The target is a universal stress protein from Actinomycetota.

Target sequence: MSSSPSGNTVIAAVDFSDHGEQIVREALLLARAAGSSLHLVHVAAGEPVLAGYDKEDISSFTRSARAGELTDEHRKVRELAETLTDTTGVDVHPLVIMGPASETLLTAIEELNASHIVLGTHGHGGMHHLMFGSVAQELVRRSNVPVLLVPVVKR

Starting minibinder: HPGSLSINVRQEKNGTLVIIRHNGDSIFFQSPPSIEEVLEIAKSMLELTDEEVEEVRKELEKAQ

Here is the predicted structure of the unmutated complex.
């Protein structure tokens, strides 16, 4: 049973900021309109607690701490996906990507046969002169599917 | 869905892609870190049993 039904999905790249609700809301609208599923993508990059480590500083303790933090973040995404599936009827799946965010998201678009990708306009905190984050810029430039950019308003 | 585990390791021009799927959940690693780091993350996040971790390890080692 190797063939899968052709299923377009919407990808929503979310983080744990207050802006995640807006990204998810827009992605749900697209998924409902298209009659498709939705993947809630957690991008596992650059956690502040691990930011001071070089990639060569991996030890058993450091690996376990990183895995634990990522698992806690992912649990929140999984629970949200379950709640949205139950309350909206859209089939919502959690997905974690690890690696260079732009490359991995572009890969996910292809692997999941996504029809759209939805993400915020900029990244963490440093939005003074970088209104478009590098990930958003790369996806706009390189995506073969529509990119919906959700304005991020700090409260 | 059954309690299935699926591991796909693919060599691409830009590096190795590892896709692990378990019980409707998944992780994509683009240019993954060490095998041990992948196993630690996957075990914790996907709640794999020790036997499932060894299945992932075998697939990762076979691809090297």
């Amino acid at each position: 049973m190797s063939s899968s039904p052709s299923g377009n999905t919407v990808i929503a790249a979310v983080d744990f900021s207050d802006h995640g609700e807006q990204i998810v809301r827009e992605a749900l609208l697209l998924a409902r309109a298209a009659g498709s599923s939705l993947h809630l993508v957690h991008v596992a990059a650059g956690e502040p607690v691990l930011a001071g480590y070089d990639k060569e500083d991996i030890s058993s303790f450091t690996r376990s701490a990183r895995a634990g933090e990522l698992t806690d973040e992912h649990r929140k995404v999984r629970e949200l996906a379950e709640t949205l599936t139950d309350t909206t009827g859209v089939d919502v799946h959690p997905l974690v990507i690890m690696g260079p965010a732009s490359e991995t998201l572009l890969t996910a678009i292809e692997e999941l046969n996504a029809s759209h990708i939805v993400l915020g306009t900029h990244g963490h905190g440093g939005m003074h002169h970088l209104m478009f984050g590098s990930v958003a810029q790369e996806l706009v430039r390189r995506s073969n599917v529509p990119v919906l950019l959700v304005p991020v308003v700090k409260r | 869905h059954p309690g299935s585990l699926s591991i796909n390791v693919r060599q691409e021009k830009n590096g190795t892609l590892v896709i692990i799927r378990h019980n409707g959940d998944s992780i994509f690693f683009q240019s993954p870190p060490s095998i041990e780091e992948v196993l630690e993350i996957a075990k914790s996040m996907l709640e794999l049993t020790d036997e499932e971790v060894e299945e992932v390890r075998k697939e990762l080692e076979k691809a090297q």

All structures here are generated by a model, and every effect on binding is predicted from them, not measured.

The first step makes two swaps on the binder's third strand, D25N and I27L, and the model finds the result less likely to bind. D25 forms a salt bridge with target R78 and a hydrogen bond to target H74, while neutral asparagine only grazes them. L27 gains contact with target V96 and M98. The lost polar bonds may outweigh that gain, but this step cannot separate the swaps. The starting design remains the current lead.

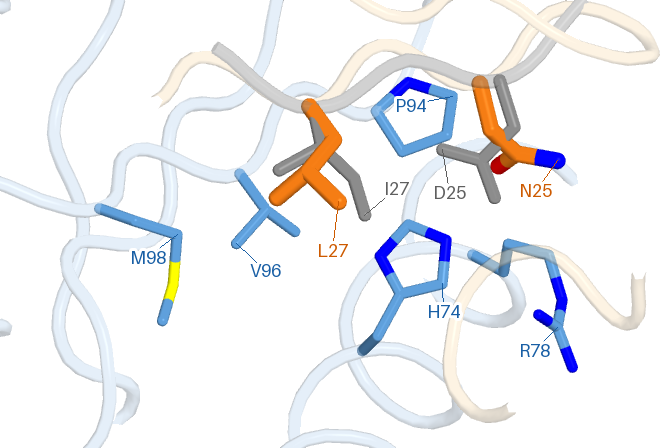
D25N and I27L, with old side chains in gray, new ones in orange, and target H74, R78, P94, V96 and M98 in blue. These views use one predicted model apiece and draw its polar contacts as dashes; some don't hold up in repeat predictions, and the text doesn't count them.

Q30E, farther along the same strand, leaves the predicted chance of binding about the same. Glutamate keeps the backbone hydrogen bond to target M98 and still rests against target P100 and T104. A hydrogen bond to target T107 disappears, apparently at little cost. The swap is not kept.

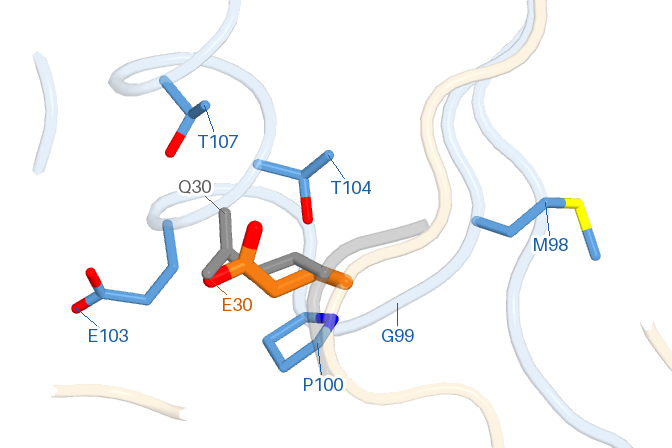
Q30E beside target M98, P100, T104 and T107.

With D25L alone, the design is less likely to bind, by the model. Leucine lies against target H74 and R78, but a hydrocarbon side chain can form neither the hydrogen bond nor the salt bridge. This suggests that aspartate contributes through its charged, polar tip, and that filling the space is not enough.

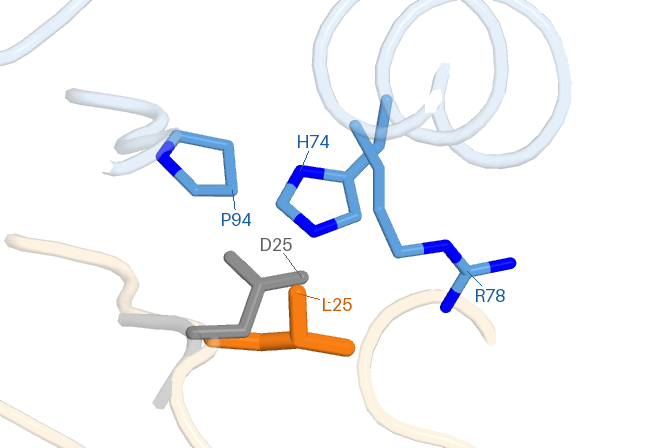
D25L with target H74, R78 and P94.

Next comes F29W, also on the third strand, which the model rates far more likely to bind. Both aromatic side chains sit against target M98. Elsewhere, binder D25 gains contact with target P94, and binder S26 adds a backbone hydrogen bond to it. Tryptophan's broader ring may cover the methionine better or help seat the strand, though the contacts only partly explain so large a gain. This design becomes the current lead.

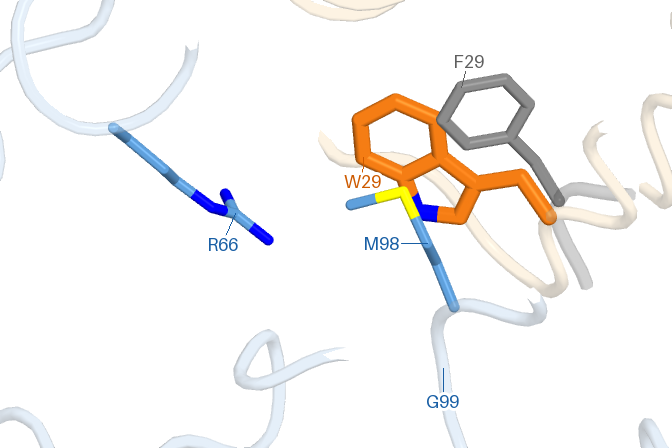
F29W near target R66, M98 and G99.

Pairing R10L on the first strand with F28M on the third makes binding much less likely in the model. Leucine gives up the salt bridge from R10 to target E111. F28 lies across target L95, A108, E111 and L112, a largely hydrophobic patch; methionine keeps the backbone bonds and reaches target I97 but loses both leucines. The hydrogen bond from binder D25 to target H74 also goes. Either swap could be responsible, and neither is kept.

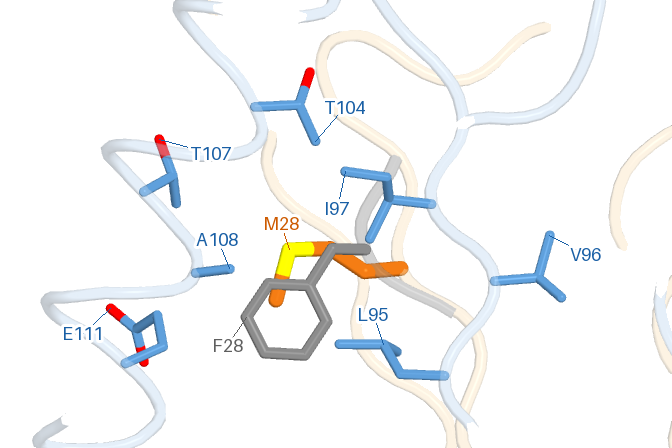
F28M among target L95, I97, A108 and E111.

The same positions then both take lysine, R10K and F28K, giving a design the model considers far less likely to bind. It cannot place this binder reliably, so there are no new contacts to read. R10K preserves a positive charge, whereas F28K brings one to a greasy patch. Burying a charge is costly, which makes F28K the likelier cause, although it is not tested alone.

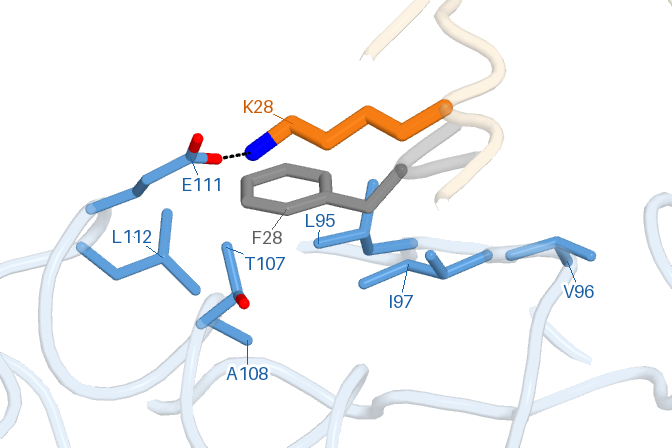
F28K with target L95, I97, A108, E111 and L112.

F28I by itself comes out about as likely to bind as the current lead, by the model. Isoleucine holds the backbone hydrogen bonds to target V96 and M98 and stays against target L95 and A108, trading contact with E111 and L112 for T104. An aromatic ring therefore seems optional here. With no clear gain, the lead keeps F28.

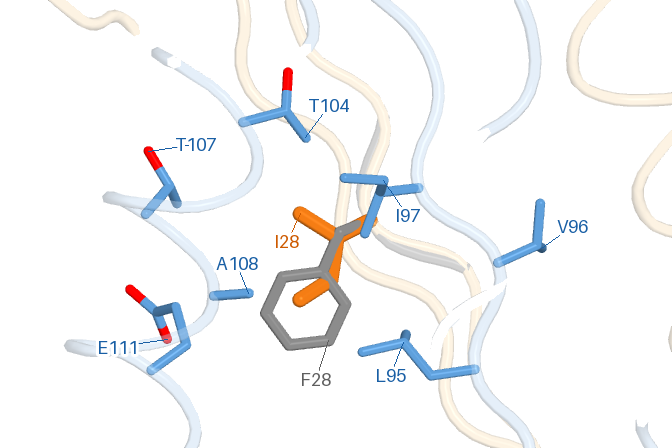
F28I beside target L95, V96, T104 and A108.

Back at binder position 25, D25M sharply lowers the predicted likelihood of binding. Methionine spreads over target H74, P94, L95 and V96, but loses the hydrogen bond to H74 and the salt bridge to R78. Binder I27 also slips off target V96, and binder M45 shifts a backbone hydrogen bond from target R78 to H74. As with leucine, nonpolar contact appears a poor substitute for aspartate's bonds.

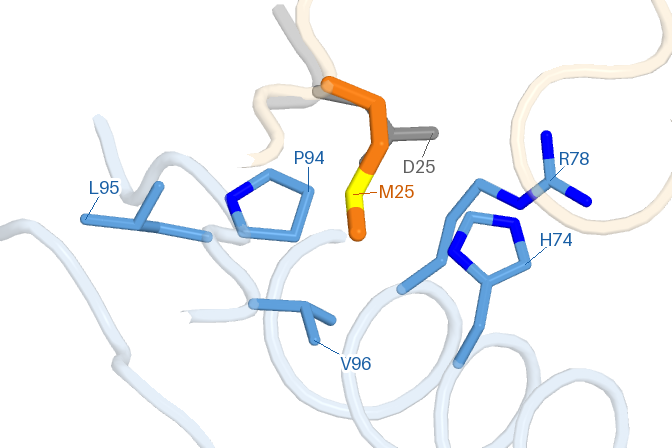
D25M with target H74, R78, P94, L95 and V96.

D25Y and I27L together are far less likely to bind, according to the model. Tyrosine leans on target H74, R78 and P94 and reaches target E82 with a hydrogen bond, while the side chain at binder position 27 moves from target V96 to M98. The effects of the two swaps are entangled, but once more a design without aspartate's bonds to H74 and R78 falls behind.

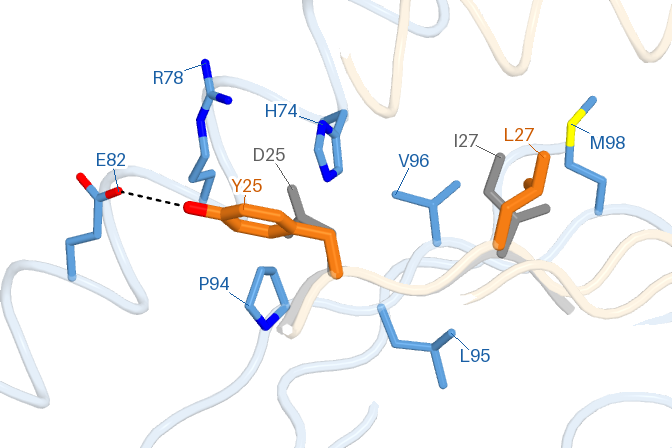
D25Y and I27L near target H74, R78, E82, V96 and M98.

After R10H, on the first strand, the model sees no real change in the chance of binding. Histidine only brushes target E111, where arginine makes a salt bridge. That bridge thus looks dispensable, perhaps because water competes well for such charges. It also hints that position 28 drove the losses when both positions changed together. The lead retains R10.

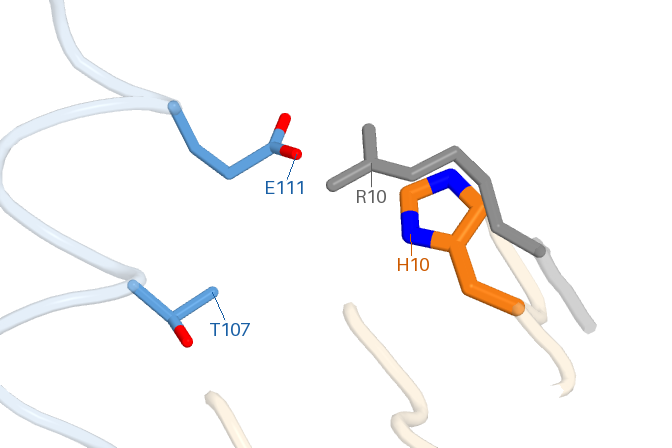
R10H alongside target T107 and E111.

The next step combines F28W with L46I in the binder's helix, and predicted binding becomes much less likely. Tryptophan keeps phenylalanine's contacts and adds target I97 and T107, while I46 just skims target H74, where L46 had no steady partner. However, binder D25 loses its hydrogen bond to H74, binder S26 loses its backbone bond to target P94, and binder E12 comes close to the like-charged target E111. The bulkier ring may push the binder out of position, though L46I could contribute.

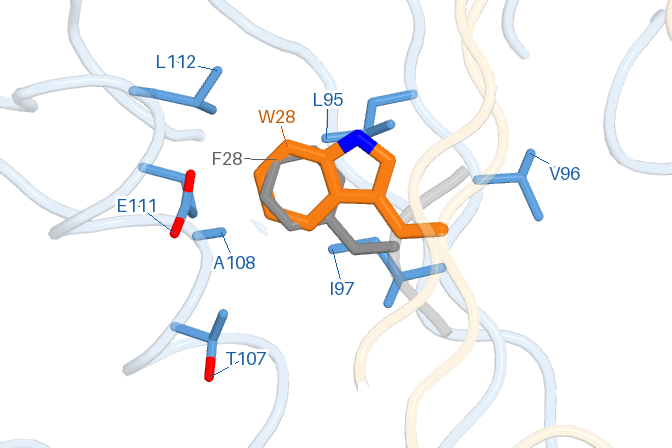
F28W among target L95, I97, T107, A108, E111 and L112.

Swapping S26L and W29I, both on the third strand, leaves the design far less likely to bind in the model. L26 still touches target L95 and bonds to the backbone of target V96, but the backbone bond to target P94 is gone. I29 still meets target M98, with a much smaller side chain. Giving up tryptophan plausibly undoes its earlier benefit, though S26L may share the blame.

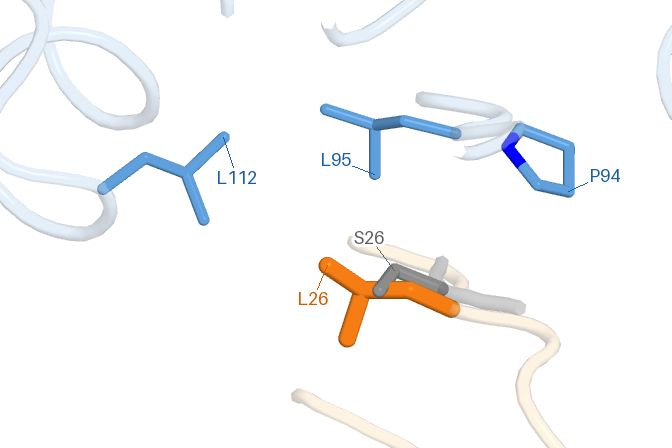
S26L with target P94, L95 and L112.

For I27E, in the middle of that strand, the model's verdict is much less likely to bind. In the current lead, I27 rests on target V96; with glutamate, no dependable arrangement of the complex emerges. A likely reason is that a charged group would have to shed water against a nonpolar surface, right beside the backbone bonds that join the two proteins.

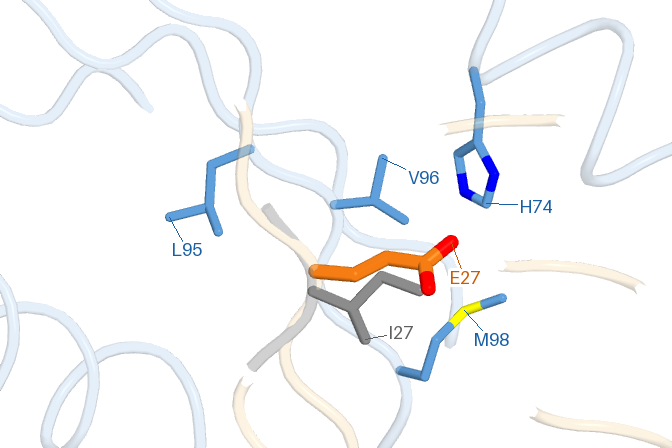
I27E near target H74, L95, V96 and M98.

S31R, in the loop after the third strand, arrives with E37S in the helix, and the model judges the pair more likely to bind. S31 has no steady partner, but arginine lies along target P100 and forms a salt bridge with target E103. E37 only grazes target R63 in the lead, whereas the smaller serine sits against target Y53. Binder P33 also gains contact with target D54. Either swap may supply the benefit, and both join W29 in the new current lead.

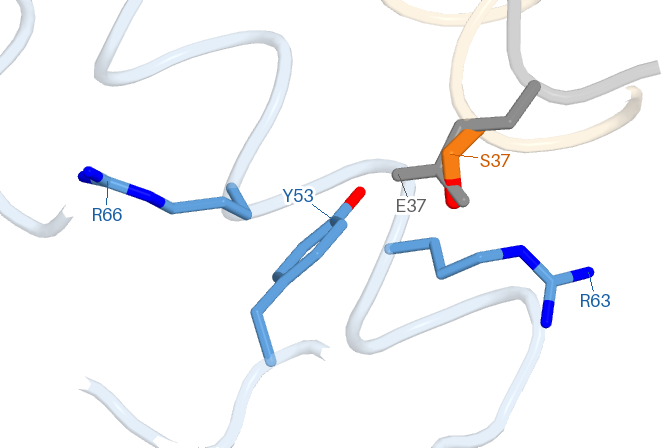
E37S beside target Y53, R63 and R66.

With Q30T, at the end of the third strand, the modelled likelihood of binding drops steeply. Glutamine stretches over target P100, E103 and T104 while its backbone bonds to target M98. Threonine makes a hydrogen bond to T104 and touches target T107, but loses P100, E103 and the backbone bond. Since glutamate was tolerated in the starting design, a longer side chain with no branch near the backbone seems to matter more than the amide. Q30 stays.

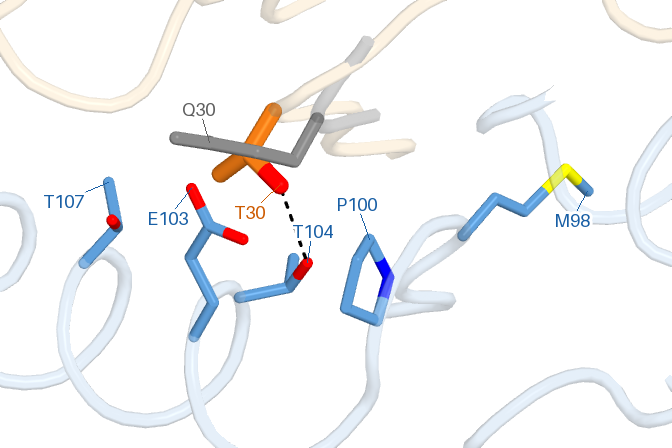
Q30T with target M98, P100, E103, T104 and T107.

N14K, in the loop between the binder's first two strands, makes the design neither more nor less likely to bind, by the model. Asparagine's hydrogen bond to target E103 gives way to a glancing contact, and binder S37 loses touch with target Y53. Lysine forms no salt bridge with E103, a reminder that nearby opposite charges do not always pair. The swap is set aside.

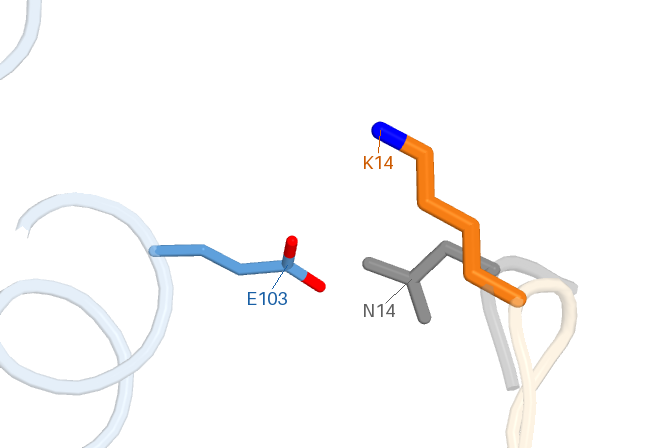
N14K next to target E103.

L17I, on the second strand, yields a design that the model finds far less likely to bind. Both side chains contact target T107, and the only contact lost is between binder I27 and target V96. That does not readily explain so large an effect. Isoleucine branches closer to the backbone and might alter how the binder's sheet sits, but this is a guess. The lead keeps L17.

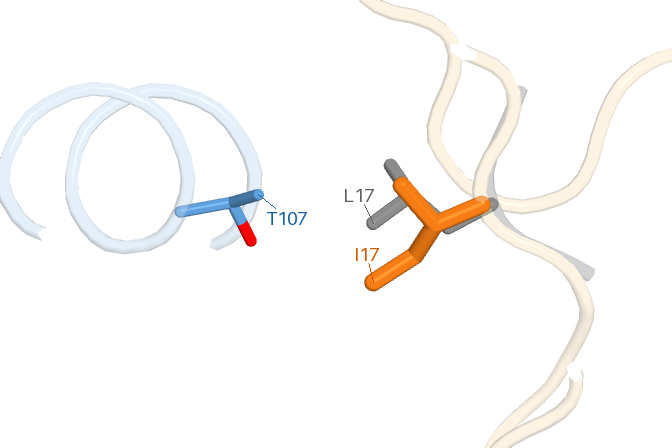
L17I beside target T107.

The best design overall carries F29W, S31R and E37S. By the model, it is far more likely to bind than the starting design, and its interface is predicted with confidence.

Final sequence: HPGSLSINVRQEKNGTLVIIRHNGDSIFWQRPPSIESVLEIAKSMLELTDEEVEEVRKELEKAQ

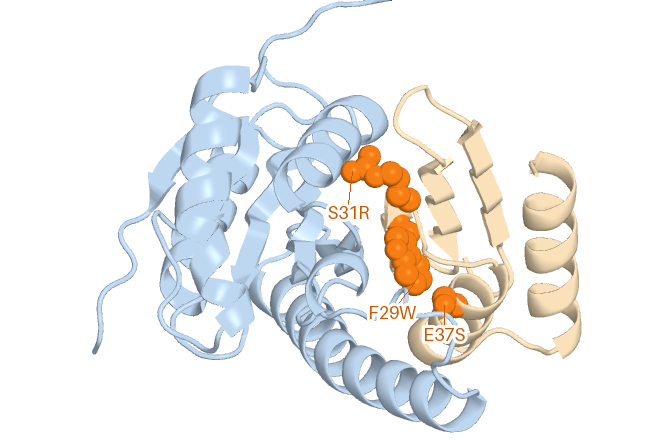
The whole final complex, with the target in pale blue, the binder in pale orange, and the side chains changed by F29W, S31R and E37S as orange spheres.

Against this target, the predictions favor a binder whose third strand pairs backbone to backbone with target V96 and M98, through binder positions 26, 28 and 30. Along that strand they prefer aspartate at 25 for target H74 and R78, a hydrophobic residue such as isoleucine at 27 for target V96, and phenylalanine or isoleucine at 28 for target L95 and A108. Tryptophan at 29, against target M98, is the clearest single gain. Position 30 suits glutamine, with glutamate doing about as well in the starting design.

Around the strand, the predictions favor leucine at binder position 17 and, taken together, arginine at 31 facing target E103 and serine at 37 facing target Y53. The binder's I41, S44 and M45 meet the target helix around A67, T71 and H74, though no step tests them. Binder positions 10 and 14 look more forgiving, as each can lose its polar bond with little predicted change.

The changes to avoid are replacing binder D25, putting a charge at 27 and probably at 28, and introducing threonine at 30 or isoleucine at 17. Methionine and tryptophan at 28 are also suspect, although each appears only alongside another swap. Touching more of the target is no guarantee of progress: several designs add contacts while losing the polar bonds along the third strand, and the model finds them less likely to bind.